# Side-chain replacements in a nanobody against an Alloprevotella DUF1934 protein

The surface covered by this nanobody was made mostly of β-strands, with a few adjoining loops, and mixed aliphatic and aromatic side chains with charged ones. It belonged to a DUF1934 domain-containing protein from Alloprevotella.

Target sequence: MPKQIAITTRLVTRIDNEEEIIEQAVDGLLDIGPENHMLRFTEQDQQTQVHLLVSEERTQLRRNGSFSSAMRFTQGGRFESTYQTPHGPLQMHVVTKQYHTNYDAEGGTLETAYELYLSGRFISQNKLLITWKVYK

Starting nanobody: EVQLVESGGGLVQPGGSLRLSCTTSTSLRFLLLTGWYRQAPGKQRELVASIAATGRTKYADSMKGRFTISRDNARNTVFLEMNNLTTEDTAVYYCNAGKKKWPLSLTEYWGQGTQVTVSS

Computed backbone of the complex, before any changes:
Amino acid sequence: MPKQIAITTRLVTRIDNEEEIIEQAVDGLLDIGPENHMLRFTEQDQQTQVHLLVSEERTQLRRNGSFSSAMRFTQGGRFESTYQTPHGPLQMHVVTKQYHTNYDAEGGTLETAYELYLSGRFISQNKLLITWKVYK
Amino acid sequence: EVQLVESGGGLVQPGGSLRLSCTTSTSLRFLLLTGWYRQAPGKQRELVASIAATGRTKYADSMKGRFTISRDNARNTVFLEMNNLTTEDTAVYYCNAGKKKWPLSLTEYWGQGTQVTVSS
Repeated sequence: MPKQIAITTRLVTRIDNEEEIIEQAVDGLLDIGPENHMLRFTEQDQQTQVHLLVSEERTQLRRNGSFSSAMRFTQGGRFESTYQTPHGPLQMHVVTKQYHTNYDAEGGTLETAYELYLSGRFISQNKLLITWKVYK
Repeated sequence: EVQLVESGGGLVQPGGSLRLSCTTSTSLRFLLLTGWYRQAPGKQRELVASIAATGRTKYADSMKGRFTISRDNARNTVFLEMNNLTTEDTAVYYCNAGKKKWPLSLTEYWGQGTQVTVSS
């Protein structure tokens, strides 16, 4: 049976000497598997479904909505994707600089630092923190 | 939230030119995609031009060569230069922007639109 969880996300994006912080807090579902945890939620600002498959070595992210995307974070890894937008497809890739998780059946954290590239050009440094906790 | 305000529309003769402006309430550096759409009466909204944060542009085939999109990060403004206008260019022109919110996600924002009318 999936558990109900409270989820917070915090994304810090740095471009040159400017920084932007984006936070959200939503409710979601947690499915506990033998080697991973699946988090499922709908984003606060849009009707986008997010699936996070979290494990000790990697997180796979899938988003379905007005913009669909997939991403993988793993320490030192590189992940290429085509970002589908209303303006057409946009090639991008991510280089994961840091990947850390700490979780159990009651909740956890995922912290990852990564660089974003569009069409081979560096865009931003990013830090993403996701925290979830099972409702009692 | 991002607010987009269009200006520069109006009435112009065939063959004339207009420059549309879209001023954004947030730094353009964090808007990965910006662009212009238009909608003529009875027609579907269509992409006119877009420009990515990298400076890469895309134009609808029918506008290529006549329209130029550009960004001015210092003024938080996206421009659409429209030349050699015809009556078929008559439409409401909307500014659109995609702001990065998540790993590989954009939130889409729209302006209120500015009317462009091309008539003799």

Residues are numbered sequentially along each chain, without an antibody numbering scheme. At the start, the binder's CDR1 lay against target I15, D16, E18 and E20, CDR2 lay near target H87 and L118, and CDR3 reached across the strands bearing target F41, F73 and Y83.

All structures and binding effects here came from computation, not experiment. Each design was built on the best one so far, called the reference, and compared with it.

## R29F

With R29F, the binder was predicted to underperform the reference by a wide margin. This CDR1 arginine had formed a salt bridge with target D16, which phenylalanine cannot do. Losing the charge pair may have mattered, but the design gave no reliable bound structure in which to check.

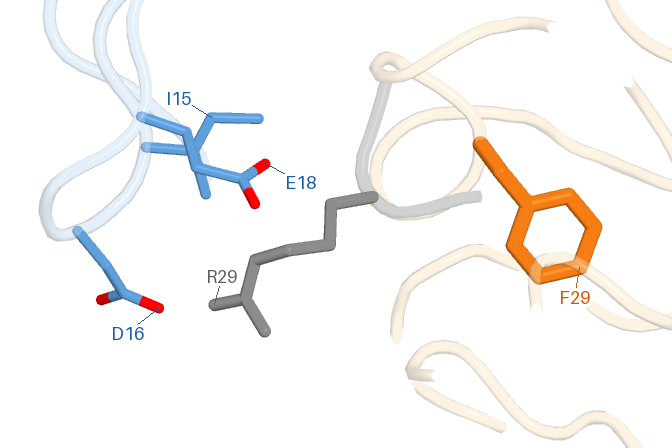
R29F laid onto the earlier design's pose, with the old side chain gray, the new one orange, and target I15, D16 and E18 blue. Dashes in these pictures mark polar contacts in a single prediction; a bond that most other predictions lack is treated as absent in the text.

## L32Y

What L32Y did was lower predicted affinity sharply. The CDR1 leucine had only grazed target I123, and the tyrosine design could not be placed with confidence. A lightly engaged position may still lack room for an aromatic ring.

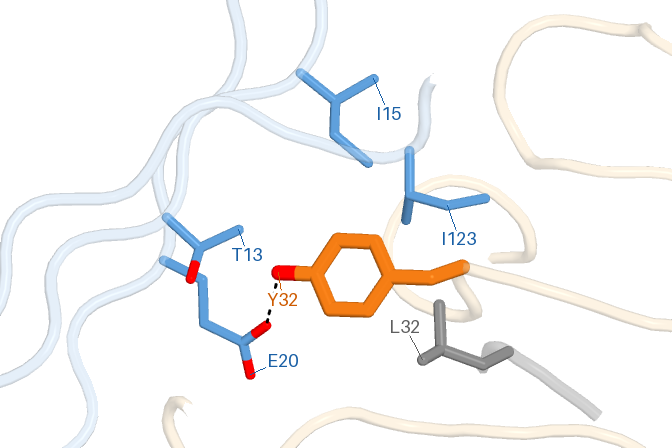
L32Y with target T13, I15, E20 and I123.

## S27H

Predicted affinity after S27H was reduced. The CDR1 serine had hydrogen-bonded to target E18. Histidine can also donate a hydrogen bond, but its bulky ring perhaps suited the geometry less well than a compact polar group. Its own contacts remained uncertain.

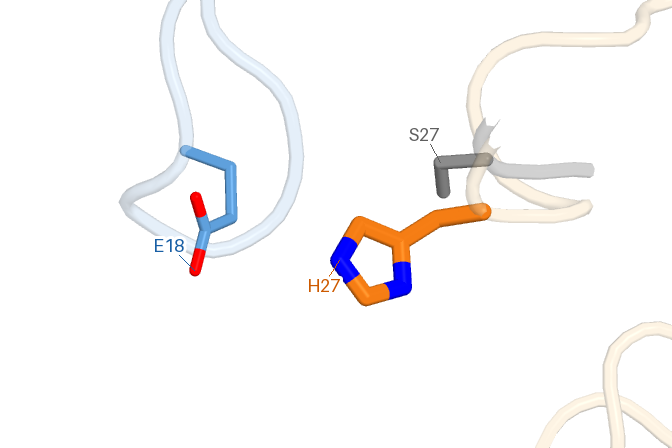
S27H with target E18.

## F30H

Placed in the reference, F30H shifted modelled binding strongly for the worse. This CDR1 phenylalanine had rested across target T13, I15, E18, E19 and E20. No dependable pose emerged for histidine, whose smaller, more polar ring probably covered that stretch poorly.

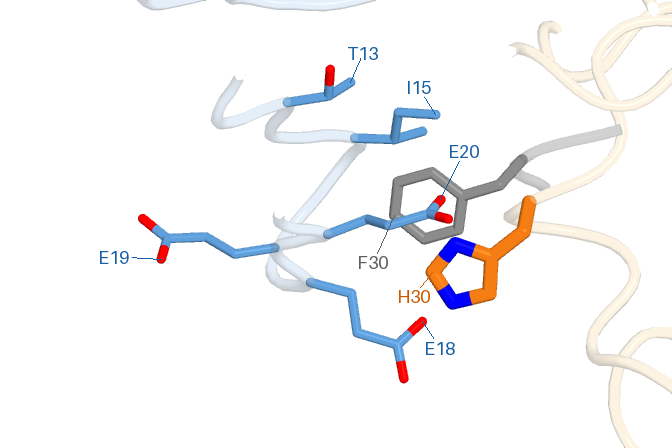
F30H with target T13, I15, E18, E19 and E20.

## F30E

F30E amounted to a large downgrade in predicted binding. It removed the same ring and put a negative charge where target E18, E19 and E20 had been neighbors. Both lost packing and repulsion were plausible, although the complex was too uncertain to show either.

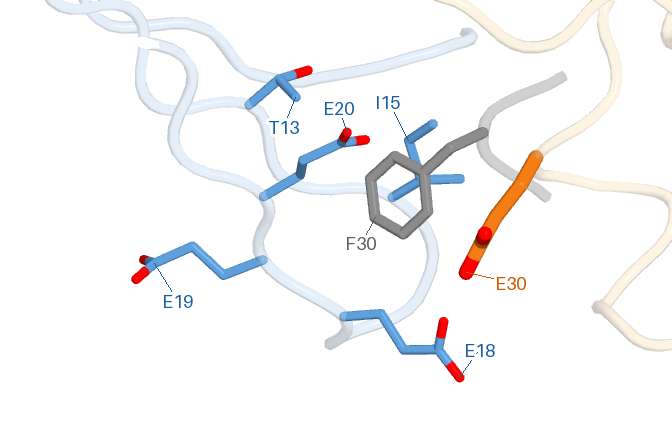
F30E with target T13, I15, E18, E19 and E20.

## R29L+F30L

On assessment, R29L+F30L fell far below the reference in predicted binding. It gave up both the charge that paired with target D16 and the ring beside target I15, and no convincing complex formed in the model. Hydrophobic side chains alone apparently did not suffice, but the cost could not be divided between the replacements.

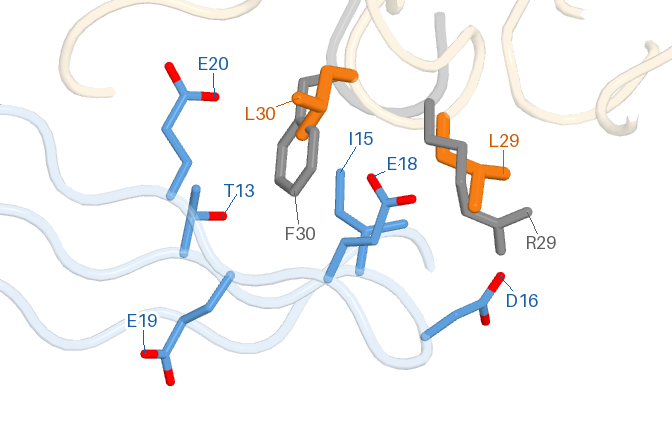
R29L+F30L with target T13, I15, D16, E18, E19 and E20.

## P103L

The effect of P103L was to lower computed affinity. The CDR3 proline had nestled against target M71, F73 and Y114, whereas the leucine design had no trustworthy pose. Proline restricts the backbone as well as offering a nonpolar surface, so it may have helped shape the loop. The starting nanobody was still the reference.

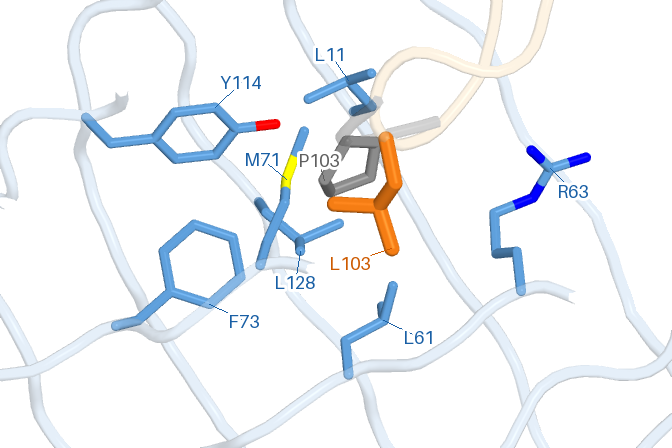
P103L with target residues including M71, F73 and Y114.

## G98L

After G98L, predicted affinity improved. The CDR3 glycine had made no lasting contact, while leucine reached target F67 and T85, probably filling unused space with nonpolar surface.

Elsewhere, binder L32, W102 and P103 gained contacts with target M92, V50 and L61, respectively. Binder L33 lost its contact with target T85, and binder L106 its backbone hydrogen bond to target Y83. G98L was carried forward.

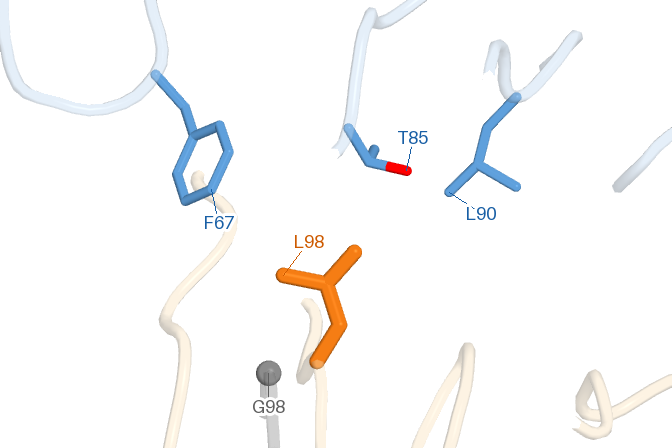
G98L with target F67, T85 and L90.

## W102L

In the new reference, W102L left predicted binding about where it was. The CDR3 tryptophan had touched target T9, F41, E43, V50, L52 and L61, and leucine kept only T9, F41 and E43. Binder L32 and P103 also lost their contacts with target M92 and L61.

The contacts did not explain why so little changed, a reminder that a well-connected side chain can still be replaceable. Tryptophan stayed.

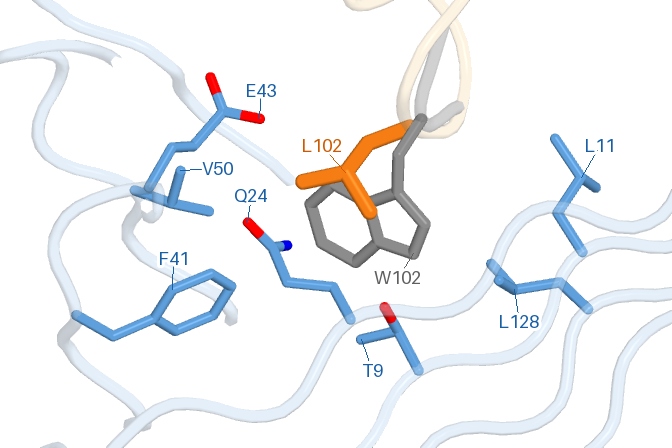
W102L with target residues including T9, F41, E43 and V50.

## L104G

L104G counted as an upgrade to modelled binding. The CDR3 leucine had leaned on target M71 and Y83, whereas glycine made backbone hydrogen bonds to target R63, S69 and Y83. Having no side chain, it may have let the loop approach these polar groups more closely.

Binder K100 also gained a hydrogen bond to target Y83. The gains apparently outweighed the loss of binder P103's contact with target L61 and a new approach of like charges, binder R56 and target R121. L104G joined G98L in the reference.

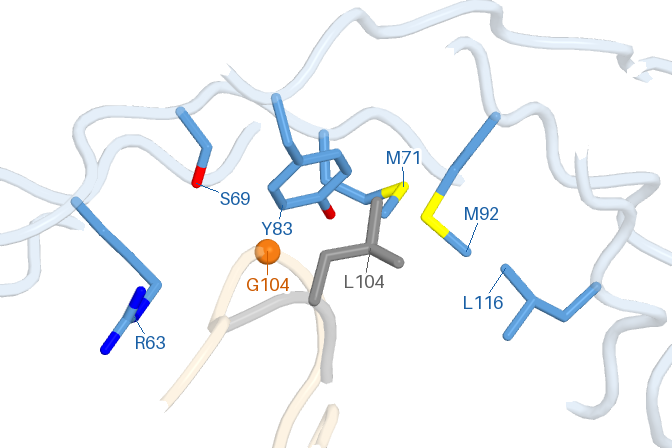
L104G with target residues including R63, S69, M71 and Y83.

## K58Y+S105Y

The K58Y+S105Y design was predicted to underperform the reference. In CDR2, tyrosine settled against target H87, which lysine had only brushed in the reference. In CDR3, the other tyrosine kept serine's contact with target R63 and added E43.

Binder W102 gained target L128, but binder G104 lost its backbone hydrogen bond to target R63. That bond may have been worth more than the added packing, though neither tyrosine was tested alone. Both were dropped.

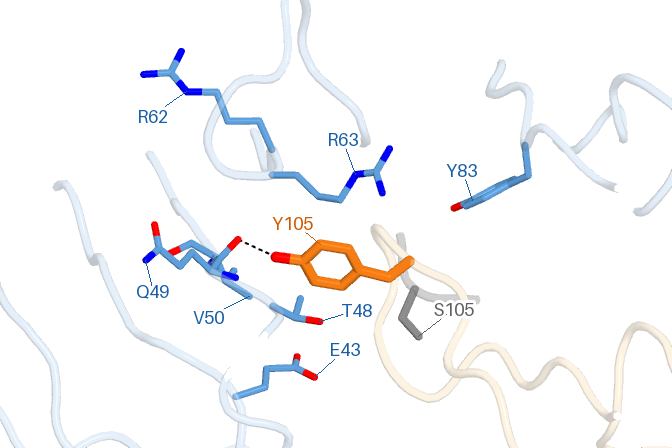
S105Y with target residues including E43, R63 and Y83.

## T34V+A52L

Computed affinity rose after T34V+A52L. Position 34 in CDR1 had no persistent target contact as either threonine or valine. In CDR2, alanine had scarcely reached target L118, while the longer leucine packed against it.

This hydrophobic pairing was a plausible source of the gain, which came despite a lost salt bridge between binder K101 and target D45. An effect of valine within the nanobody could not be excluded. Both replacements entered the reference.

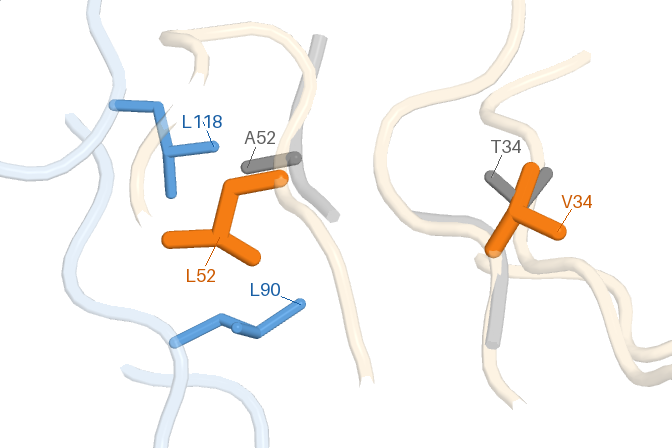
T34V+A52L with target L90 and L118.

## L32F+K100R

Introduced together, L32F+K100R shifted predicted binding unfavorably. In CDR1, phenylalanine traded leucine's contact with target M92 for Y83, L90 and L118. In CDR3, arginine kept lysine's contact with target L116 but lost M92 and the hydrogen bond to Y83.

Binder L52 gained target L90, and the backbones of binder T54 and G104 bonded to target R121 and Y83, respectively, yet these additions did not compensate. The larger side chains may have disturbed the fit around target M92 and Y83, with each one's share unknown. Neither was kept.

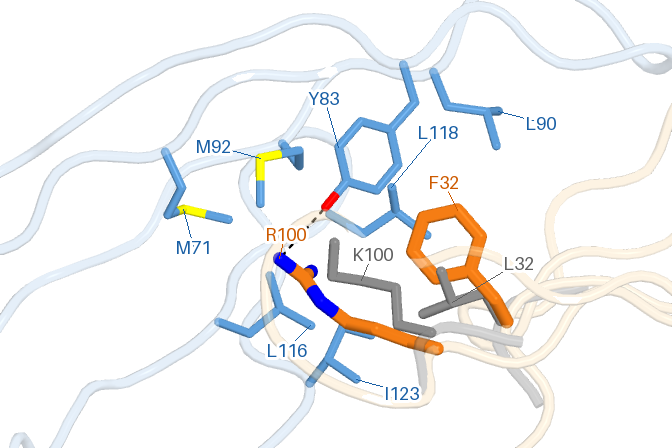
L32F+K100R with target residues including Y83, L90, M92, L116 and L118.

## P103A

P103A lowered the binder's expected affinity. Proline had contacted target F73 and L128 in this reference; alanine kept F73 and made a backbone hydrogen bond to target Y114.

Binder W102 gained target L11 and L128, and binder G104 gained a backbone bond to target Y83 while losing that to R63. Binder K100 let go of target Y83 and M92. As with P103L, the result suggested that proline held CDR3 in a useful shape, and it was retained.

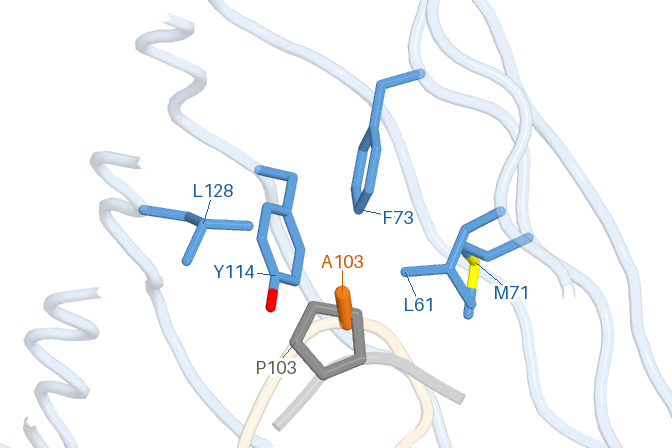
P103A with target L61, M71, F73, Y114 and L128.

## S27N

Predicted affinity after S27N was essentially unchanged. Asparagine preserved serine's hydrogen bond to target E18, although binder R29 lost a salt bridge to that glutamate. Taken with S27H, this suggested that a compact polar side chain sufficed here. Serine remained in the reference.

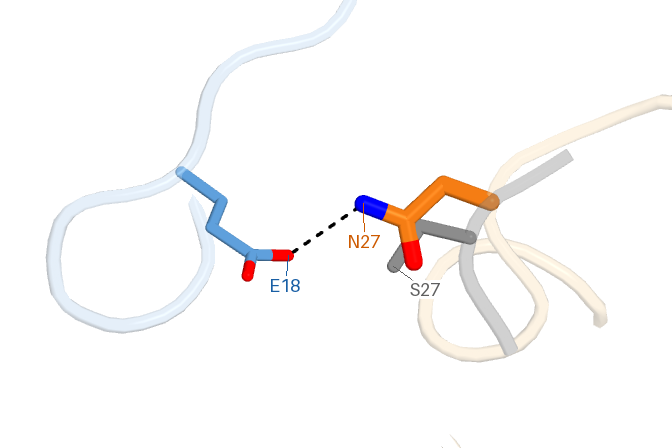
S27N with target E18.

## L106S

L106S was a downgrade to computed binding. The CDR3 leucine had rested on target Y83, and serine kept that contact while adding side-chain and backbone hydrogen bonds to it.

However, binder K100 lost its hold on target Y83 and L116, and binder L32 switched from target M92 to Y83. New contacts from binder L52 to target L90 and from binder T54's backbone to target R121 did not make up the difference. Hydrogen bonds must repay the cost of shedding water, and serine's may simply have displaced an existing one. Leucine stayed.

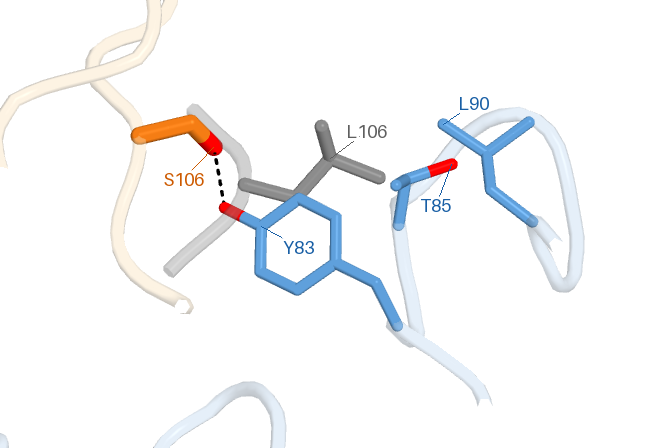
L106S with target Y83, T85 and L90.

## The design with T34V+A52L+G98L+L104G

The best design overall carried T34V+A52L+G98L+L104G. It was predicted to bind far better than the starting nanobody, and its interface was modelled with confidence.

Final nanobody: EVQLVESGGGLVQPGGSLRLSCTTSTSLRFLLLVGWYRQAPGKQRELVASILATGRTKYADSMKGRFTISRDNARNTVFLEMNNLTTEDTAVYYCNALKKKWPGSLTEYWGQGTQVTVSS

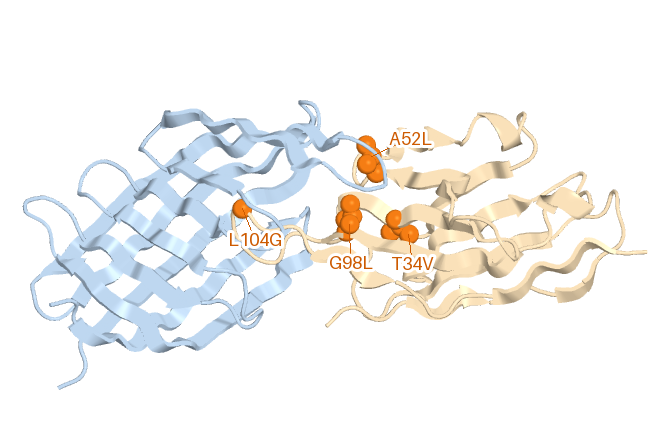
The final complex, with the target pale blue, the binder pale orange, and the side chains changed by T34V+A52L+G98L+L104G as orange spheres.

## What this target wanted from a binder

In CDR1, the predictions favored a compact polar residue at 27, arginine at 29 facing target D16 and E18, and phenylalanine at 30 lying across target I15 and its neighbors. Binder L33, Y37, S50, K58 and N96 surrounded target H87 in the final model, though none was tested alone.

Leucine was favored at binder position 98, beside target T85, and, in combination with V34, at 52, against target L118. In CDR3 the predictions also favored proline at 103, glycine at 104 for backbone bonds to target R63 and S69, and leucine at 106, with binder K100 bonded to target Y83. Position 102 accepted tryptophan or leucine.

The predictions argued against removing the charge at binder position 29, putting polar residues at 30, enlarging 32 to an aromatic ring, or placing tyrosines at both 58 and 105. They also disfavored designs that gained contacts while giving up CDR3's hydrogen bonds from G104 to target R63 or from K100 to target Y83.